The target was an IclR family transcriptional regulator domain-containing protein from an unclassified Streptomyces.

Target sequence, possibly a single domain: MGSRMFRLGLGWQPLPGTLALARGPVRELSRATGATVGIFVLREGRTLTAGTVPGELDAVTPMRAGMTFPWTTAAGKILVAGAPDSLPLDPPSRAWAREAARIRETGFALDRQEVMDGVCCVAVPLRGRGGAVVAALGALVDPDRPLPSLAASVVRTGKVISAAMQRRPGS

Starting nanobody, numbered sequentially along the chain: EVQLVESGGGQVETGGSLRLSCQASGSLSSYAFVAWFRQRPGKEREFVATIDIDDGIATYGSSVKGRFTISRDNAKSTVYLQMNSLKPEDTAVYYCYAIGYYSESWGQGTQVTVSS

Here is the predicted structure of the unmutated complex.
């Protein structure tokens, strides 16, 4: 199956199982928090949206499967920190190196309007067998949202999805 | 497992000030945020303030914005809440909360009572 088959963003392969496992948890996370919630992968140096559930920001910032964004989104930072040779950073900037180490230590990435004004994102890894980061779970909210409660909910959801992924043969 | 211990609570008159401390038993470096929540009598626990441990950026609940300041001293593994211009509505148990992907910790709380 390999990651190559699912790099196109419109295909869920290797993600169809991931999206199926994630659907319920992602919908519940969006309902409980009001956030737009998505599953993201890294494709050709960019953050690719694999699937979303719209939240309160969707009217202003629509998020749809197949859309791509800079890798510097919270979700992209999770994916790049988990696979540091996935982008040609030569040499890595001091700022990114410190941020990537922090992300690996905390298990979180944040985007405080770094990509778009009025949007903050909290992202966590989704881990397959062996602990490999195979996708990112991200929640998008307005800048005034209290992030610690959102972070707690995103972590719990990410762990549920990752546990399900780790039970899947061939993932 | 990191333990959080709040201190600095007590009684103060309306308009007064208090400084709360949240001391962690170990490094805060594995957490993304440390936050203060409070539980007012008869109410659910509500968000007060949070600080990003890495860059020190703070966010505040609307009811305390402009009156409260959160700060951290990573070397001492301590987060502070400076509470100024206190009102009777600020009477609550204040809880320290730390969150990272790998662990989540709550303190046991400290009582703040603001008298008229």

Every structure here was computed rather than measured, and each verdict on binding came from a prediction of the interface.

## Round 1: Position 33

We began with arginine in place of Phe33, in the nanobody's CDR1, and predicted binding was far weaker. The phenylalanine had rested against the target's Leu110, Leu147, Pro148 and Ala151, all nonpolar. With arginine, no reliable binding arrangement emerged. Presumably that greasy patch could not repay the cost of taking a charge out of water. The starting design remained the baseline.

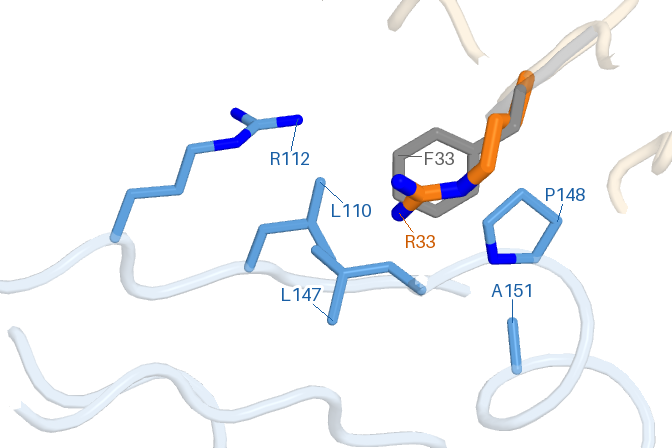
Arginine in place of Phe33, laid onto the earlier pose beside target Leu110, Leu147, Pro148 and Ala151, with the old side chain gray, the new one orange and the target's residues blue. The close-ups each come from a single predicted structure, whose polar contacts are dashed; some don't hold up in repeat predictions, and the text doesn't count them.

## Round 2: Position 30

Asparagine in place of Ser30, also in CDR1, was predicted to destabilize the complex severely. The serine had only grazed the target's Arg102, Glu105 and Thr106, yet the variant could not be placed with confidence. Such faint contacts did not explain the loss, and we kept the serine.

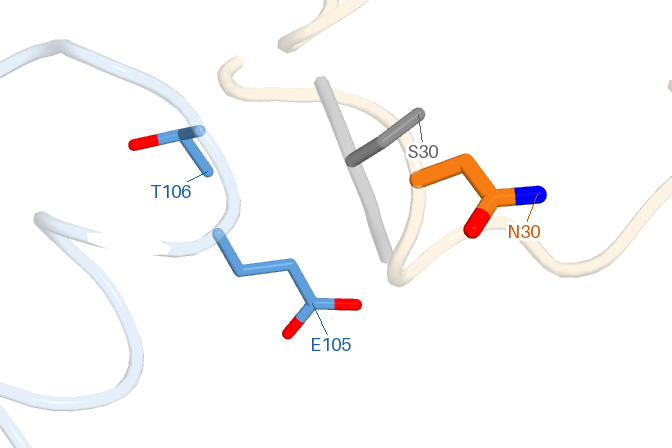
Asparagine in place of Ser30, overlaid on the earlier pose near target Glu105 and Thr106.

## Round 3: Position 104

With tyrosine in place of Glu104, in CDR3, the nanobody was expected to be a much weaker binder. The glutamate had been on the fringe, brushing the target's Ala152 and Arg156, and the variant's position on the target was uncertain. A negative charge may have been useful near that arginine, although no salt bridge had been modelled. The baseline stood.

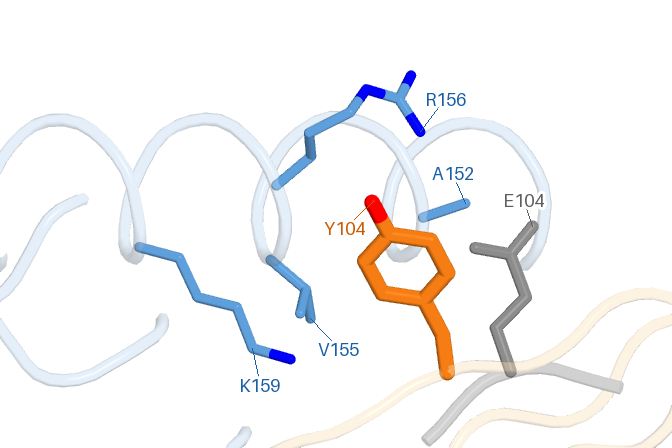
Tyrosine in place of Glu104, with target Ala152, Val155, Arg156 and Lys159.

## Round 4: Positions 97 and 99

This round combined methionine in place of Tyr97 with phenylalanine in place of Ile99, and predicted binding fell sharply. Both original CDR3 residues had leaned on the target's Pro148, and Ile99 had also reached its Phe108 and Ala152. The variant gave no trustworthy complex. Since both replacements were hydrophobic, shape may have been the difficulty, but we could not assign the loss to either one. Neither was kept.

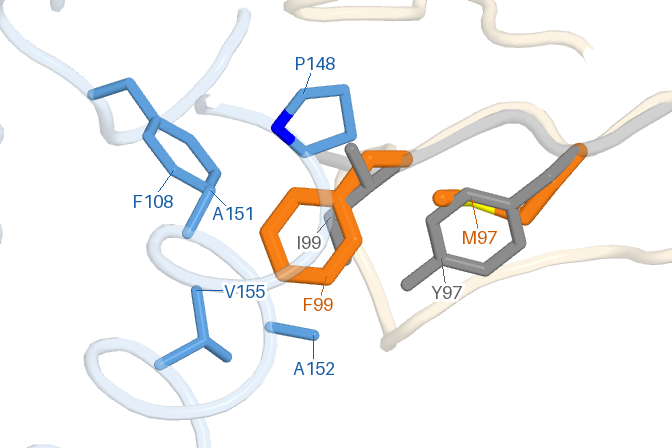
Methionine in place of Tyr97 and phenylalanine in place of Ile99, overlaid on the earlier pose with target Phe108, Pro148, Ala151 and Ala152.

## Round 5: Position 33

Tyrosine in place of the nanobody's Phe33 was predicted to destabilize the complex greatly. Only a hydroxyl had been added to the ring that met the target's Leu110, Leu147, Pro148 and Ala151, yet no dependable fit was found. Together with the arginine result, this suggested a site intolerant of polar groups, extra length, or both. Phenylalanine stayed.

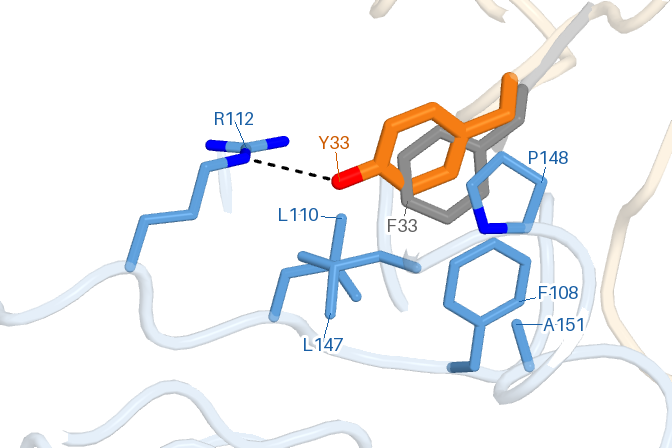
Tyrosine in place of Phe33, among target Phe108, Leu110, Leu147, Pro148 and Ala151.

## Round 6: Position 100

Next came serine in place of Gly100, in CDR3, and predicted binding was stronger. The glycine had made only glancing contact with the target's Thr106, Phe108 and Val155, whereas the serine settled against Thr106. A small side chain plausibly filled a gap, and it may also have steadied the loop, since serine allows fewer backbone conformations than glycine. This variant became the baseline.

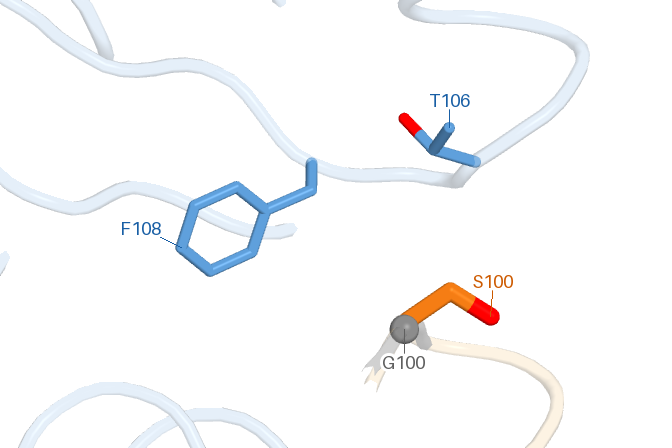
Serine in place of Gly100, next to target Thr106 and Phe108.

## Round 7: Position 30

Arginine in place of the nanobody's Ser30 left predicted binding about the same. Like the serine, it only skimmed the target's Arg102, Glu105 and Thr106, forming no salt bridge with the glutamate. Nearby, the nanobody's Phe33 registered a contact with target Pro148 that the baseline lacked. Because so large a side chain was tolerated, bulk alone seemed an unlikely reason for the asparagine result. We stayed with the Ser100 baseline.

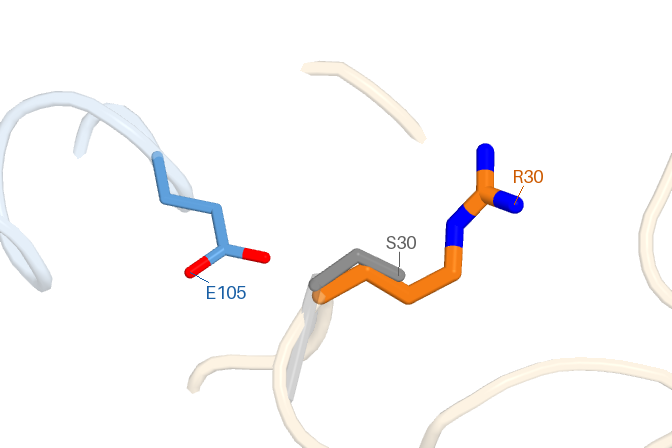
Arginine in place of Ser30, near target Glu105.

## Round 8: Position 35

Glycine in place of Ala35, in CDR1, gave what was expected to be a far weaker binder. The alanine's methyl group had touched the target's Pro148, and glycine made no lasting contact. The nanobody's Tyr101 gained a hydrogen bond to the backbone of target Pro125, evidently too little to compensate. Removing the methyl may have left a cavity beside Pro148 or loosened the nanobody's strand. Alanine was retained.

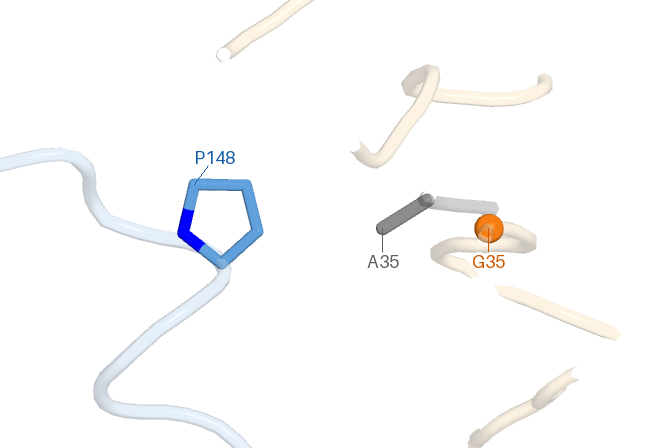
Glycine in place of Ala35, facing target Pro148.

## Round 9: Position 54

Glycine in place of Asp54, in CDR2, was predicted to stabilize the complex. The aspartate had pressed against the target's Arg102 and formed a salt bridge with it, while the glycine hardly reached that residue. The contacts therefore did not account for the gain. Perhaps glycine eased the turn, or relieved repulsion among the nanobody's Asp52, Asp54 and Asp55; exposed salt bridges often contribute little. Gly54 joined Ser100 in the baseline.

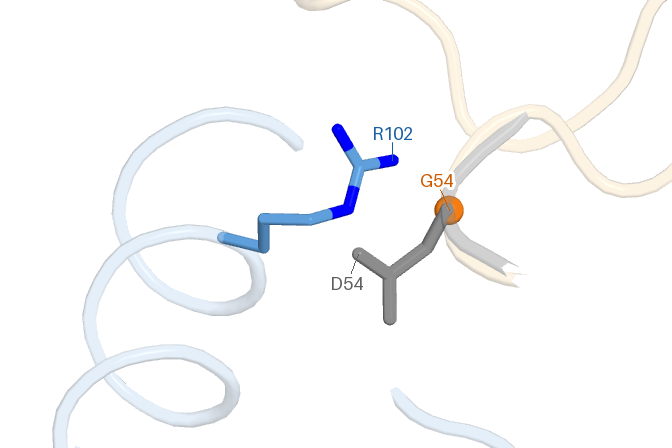
Glycine in place of Asp54, beside target Arg102.

## Round 10: Position 29

With arginine in place of Ser29, in CDR1, predicted binding was essentially unchanged. The backbone hydrogen bond with the target's Arg102 survived, but the serine's hydrogen bond to target Glu105 disappeared, with no salt bridge to replace it. That bond to the glutamate appeared dispensable. The substitution was not adopted.

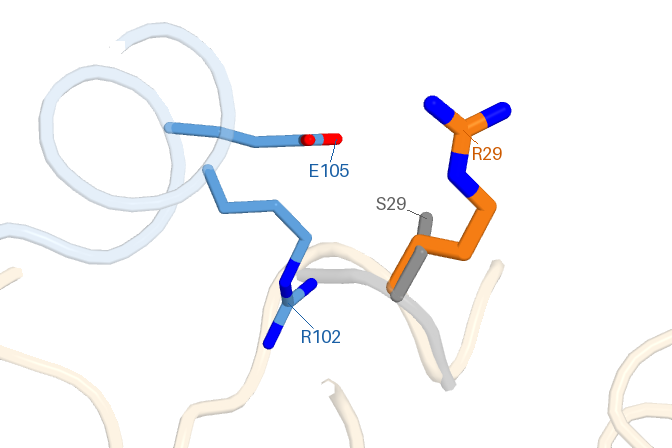
Arginine in place of Ser29, with target Arg102 and Glu105.

## Round 11: Position 101

Asparagine in place of Tyr101, in CDR3, was predicted neither to stabilize nor to destabilize the complex appreciably. The tyrosine had lain across the target's Gly107, Val124, Pro125, Val155 and Lys159, with a backbone-to-backbone hydrogen bond to Thr106 and another bond, involving backbone, to Lys159. Asparagine kept only the Thr106 bond and the contacts with Gly107 and Val124. The ring's wider reach thus seemed less important than it looked. Tyrosine stayed in the baseline.

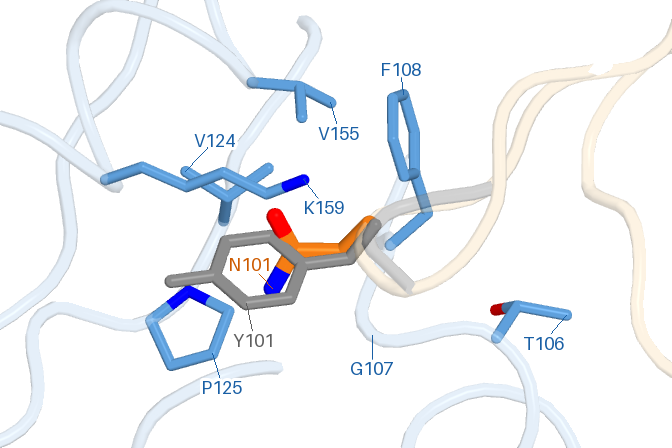
Asparagine in place of Tyr101, with target Thr106, Gly107, Val124, Pro125, Val155 and Lys159.

## Round 12: Position 101

For valine in place of the nanobody's Tyr101, predicted binding was much weaker. Valine preserved the hydrogen bonds to the target's Thr106 and Lys159 and nestled against Thr106, Gly107, Phe108 and Val124. Like asparagine, it gave up Pro125 and Val155. Here, however, the nanobody's neighboring Tyr102 also lost its contact with target Gly107 and its hydrogen bond to target Arg127. Valine branches right beside the backbone, unlike tyrosine or asparagine, and that may have shifted the loop. We set it aside.

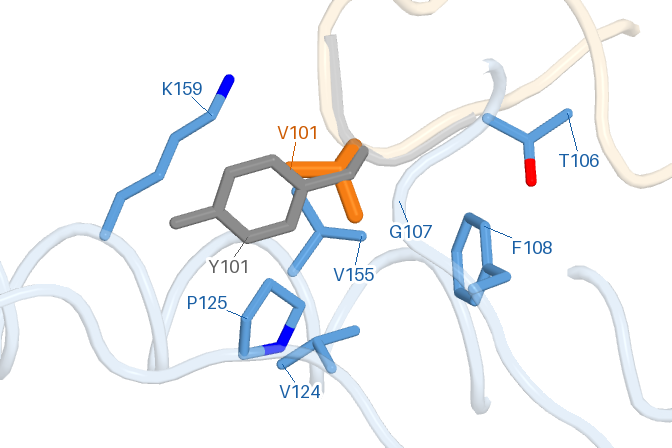
Valine in place of Tyr101, with target Thr106, Gly107, Phe108, Val124 and Lys159.

## Round 13: Positions 30 and 33

Arginine in place of Ser30 came together with leucine in place of Phe33, and the nanobody was expected to be a far stronger binder. Arg30, like the serine, merely brushed the target's Glu105 and Thr106. Leu33 kept the contacts with target Leu147 and Pro148, gave up Leu110 and Ala151, and gained Phe108. Meanwhile, the nanobody's framework residue Phe37 reached target Pro148, and its Ile99 reached target Ala151.

A smaller nonpolar side chain may have let the surfaces close more snugly, which would fit the earlier results with tyrosine and arginine at position 33. Arg30 alone had been neutral on an earlier baseline, pointing toward leucine, but leucine was never tested by itself. Both substitutions entered the baseline.

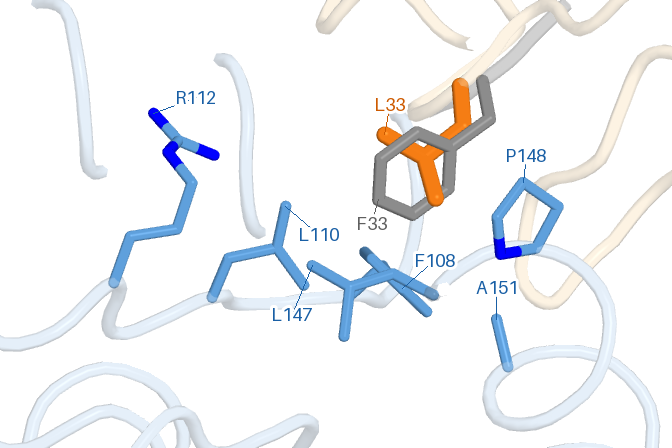
Leucine in place of Phe33, with target Phe108, Leu110, Leu147, Pro148 and Ala151.

## Round 14: Position 29

Glutamine in place of the nanobody's Ser29 made no real difference to predicted binding. As with arginine, the backbone hydrogen bond with the target's Arg102 persisted and the bond to target Glu105 was lost. Again the backbone seemed to matter more than the side chain, and the baseline was unchanged.

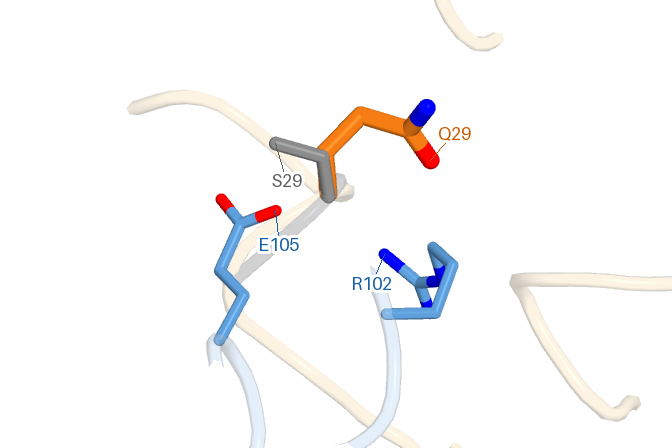
Glutamine in place of Ser29, with target Arg102 and Glu105.

## Round 15: Position 52

With tryptophan in place of Asp52, in CDR2, predicted binding held roughly level. The aspartate's salt bridge with the target's Arg112 gave way to contacts with target Phe108, Leu110, Val122 and Pro146, plus a hydrogen bond to the Pro146 backbone. The nanobody's Tyr101 gained contact with target Phe108, but its Leu33 lost that contact, and its Ser29 lost the bond to target Arg102. Gains and losses apparently cancelled, and aspartate stayed.

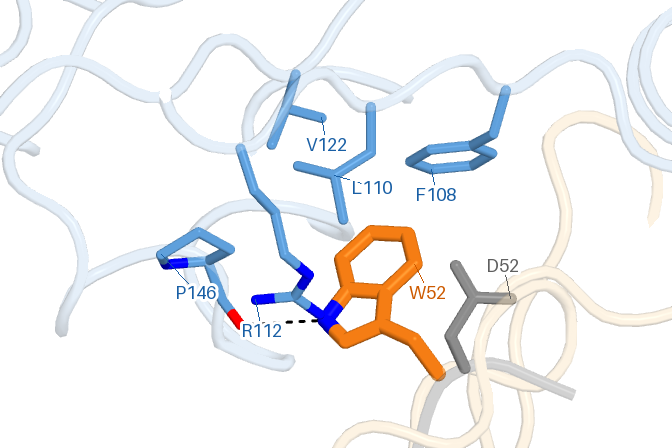
Tryptophan in place of Asp52, with target Phe108, Leu110, Arg112, Val122 and Pro146.

## What the predictions favored

The best design came from round 13 and carried Arg30, Leu33, Gly54 and Ser100. Its interface was modelled with confidence, and its predicted binding was far stronger than at the start.

Its sequence was: EVQLVESGGGQVETGGSLRLSCQASGSLSRYALVAWFRQRPGKEREFVATIDIGDGIATYGSSVKGRFTISRDNAKSTVYLQMNSLKPEDTAVYYCYAISYYSESWGQGTQVTVSS

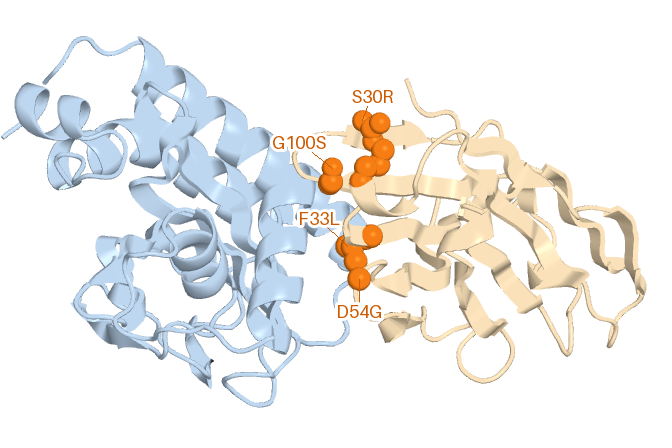
The whole final complex, with the target pale blue, the nanobody pale orange and the side chains that differ from the start as orange spheres.

The predictions favored a close, largely nonpolar fit around the target's Pro148, supplied by the nanobody's Leu33, Ala35, Phe37, Phe47, Thr50 and Tyr97, with Ile99 on the adjoining helix. At position 33 they preferred a compact hydrophobic side chain, with leucine tested only alongside Arg30, and disfavored arginine and tyrosine. They also argued against removing the methyl at 35, or switching to methionine at 97 and phenylalanine at 99 together.

Along the target's Glu105 to Gly107, they favored a small serine at nanobody position 100, tyrosine or asparagine rather than valine at 101, and a Tyr102 still able to reach target Arg127.

The edges were more permissive. Nanobody position 29 accepted different polar side chains, and glycine was preferred at 54 despite the lost salt bridge. Asp52 and Asp55 paired with the target's Arg112, although tryptophan served about equally at 52. Even so, the predictions disfavored asparagine at 30 and tyrosine at 104, where the original residues had scarcely met the target.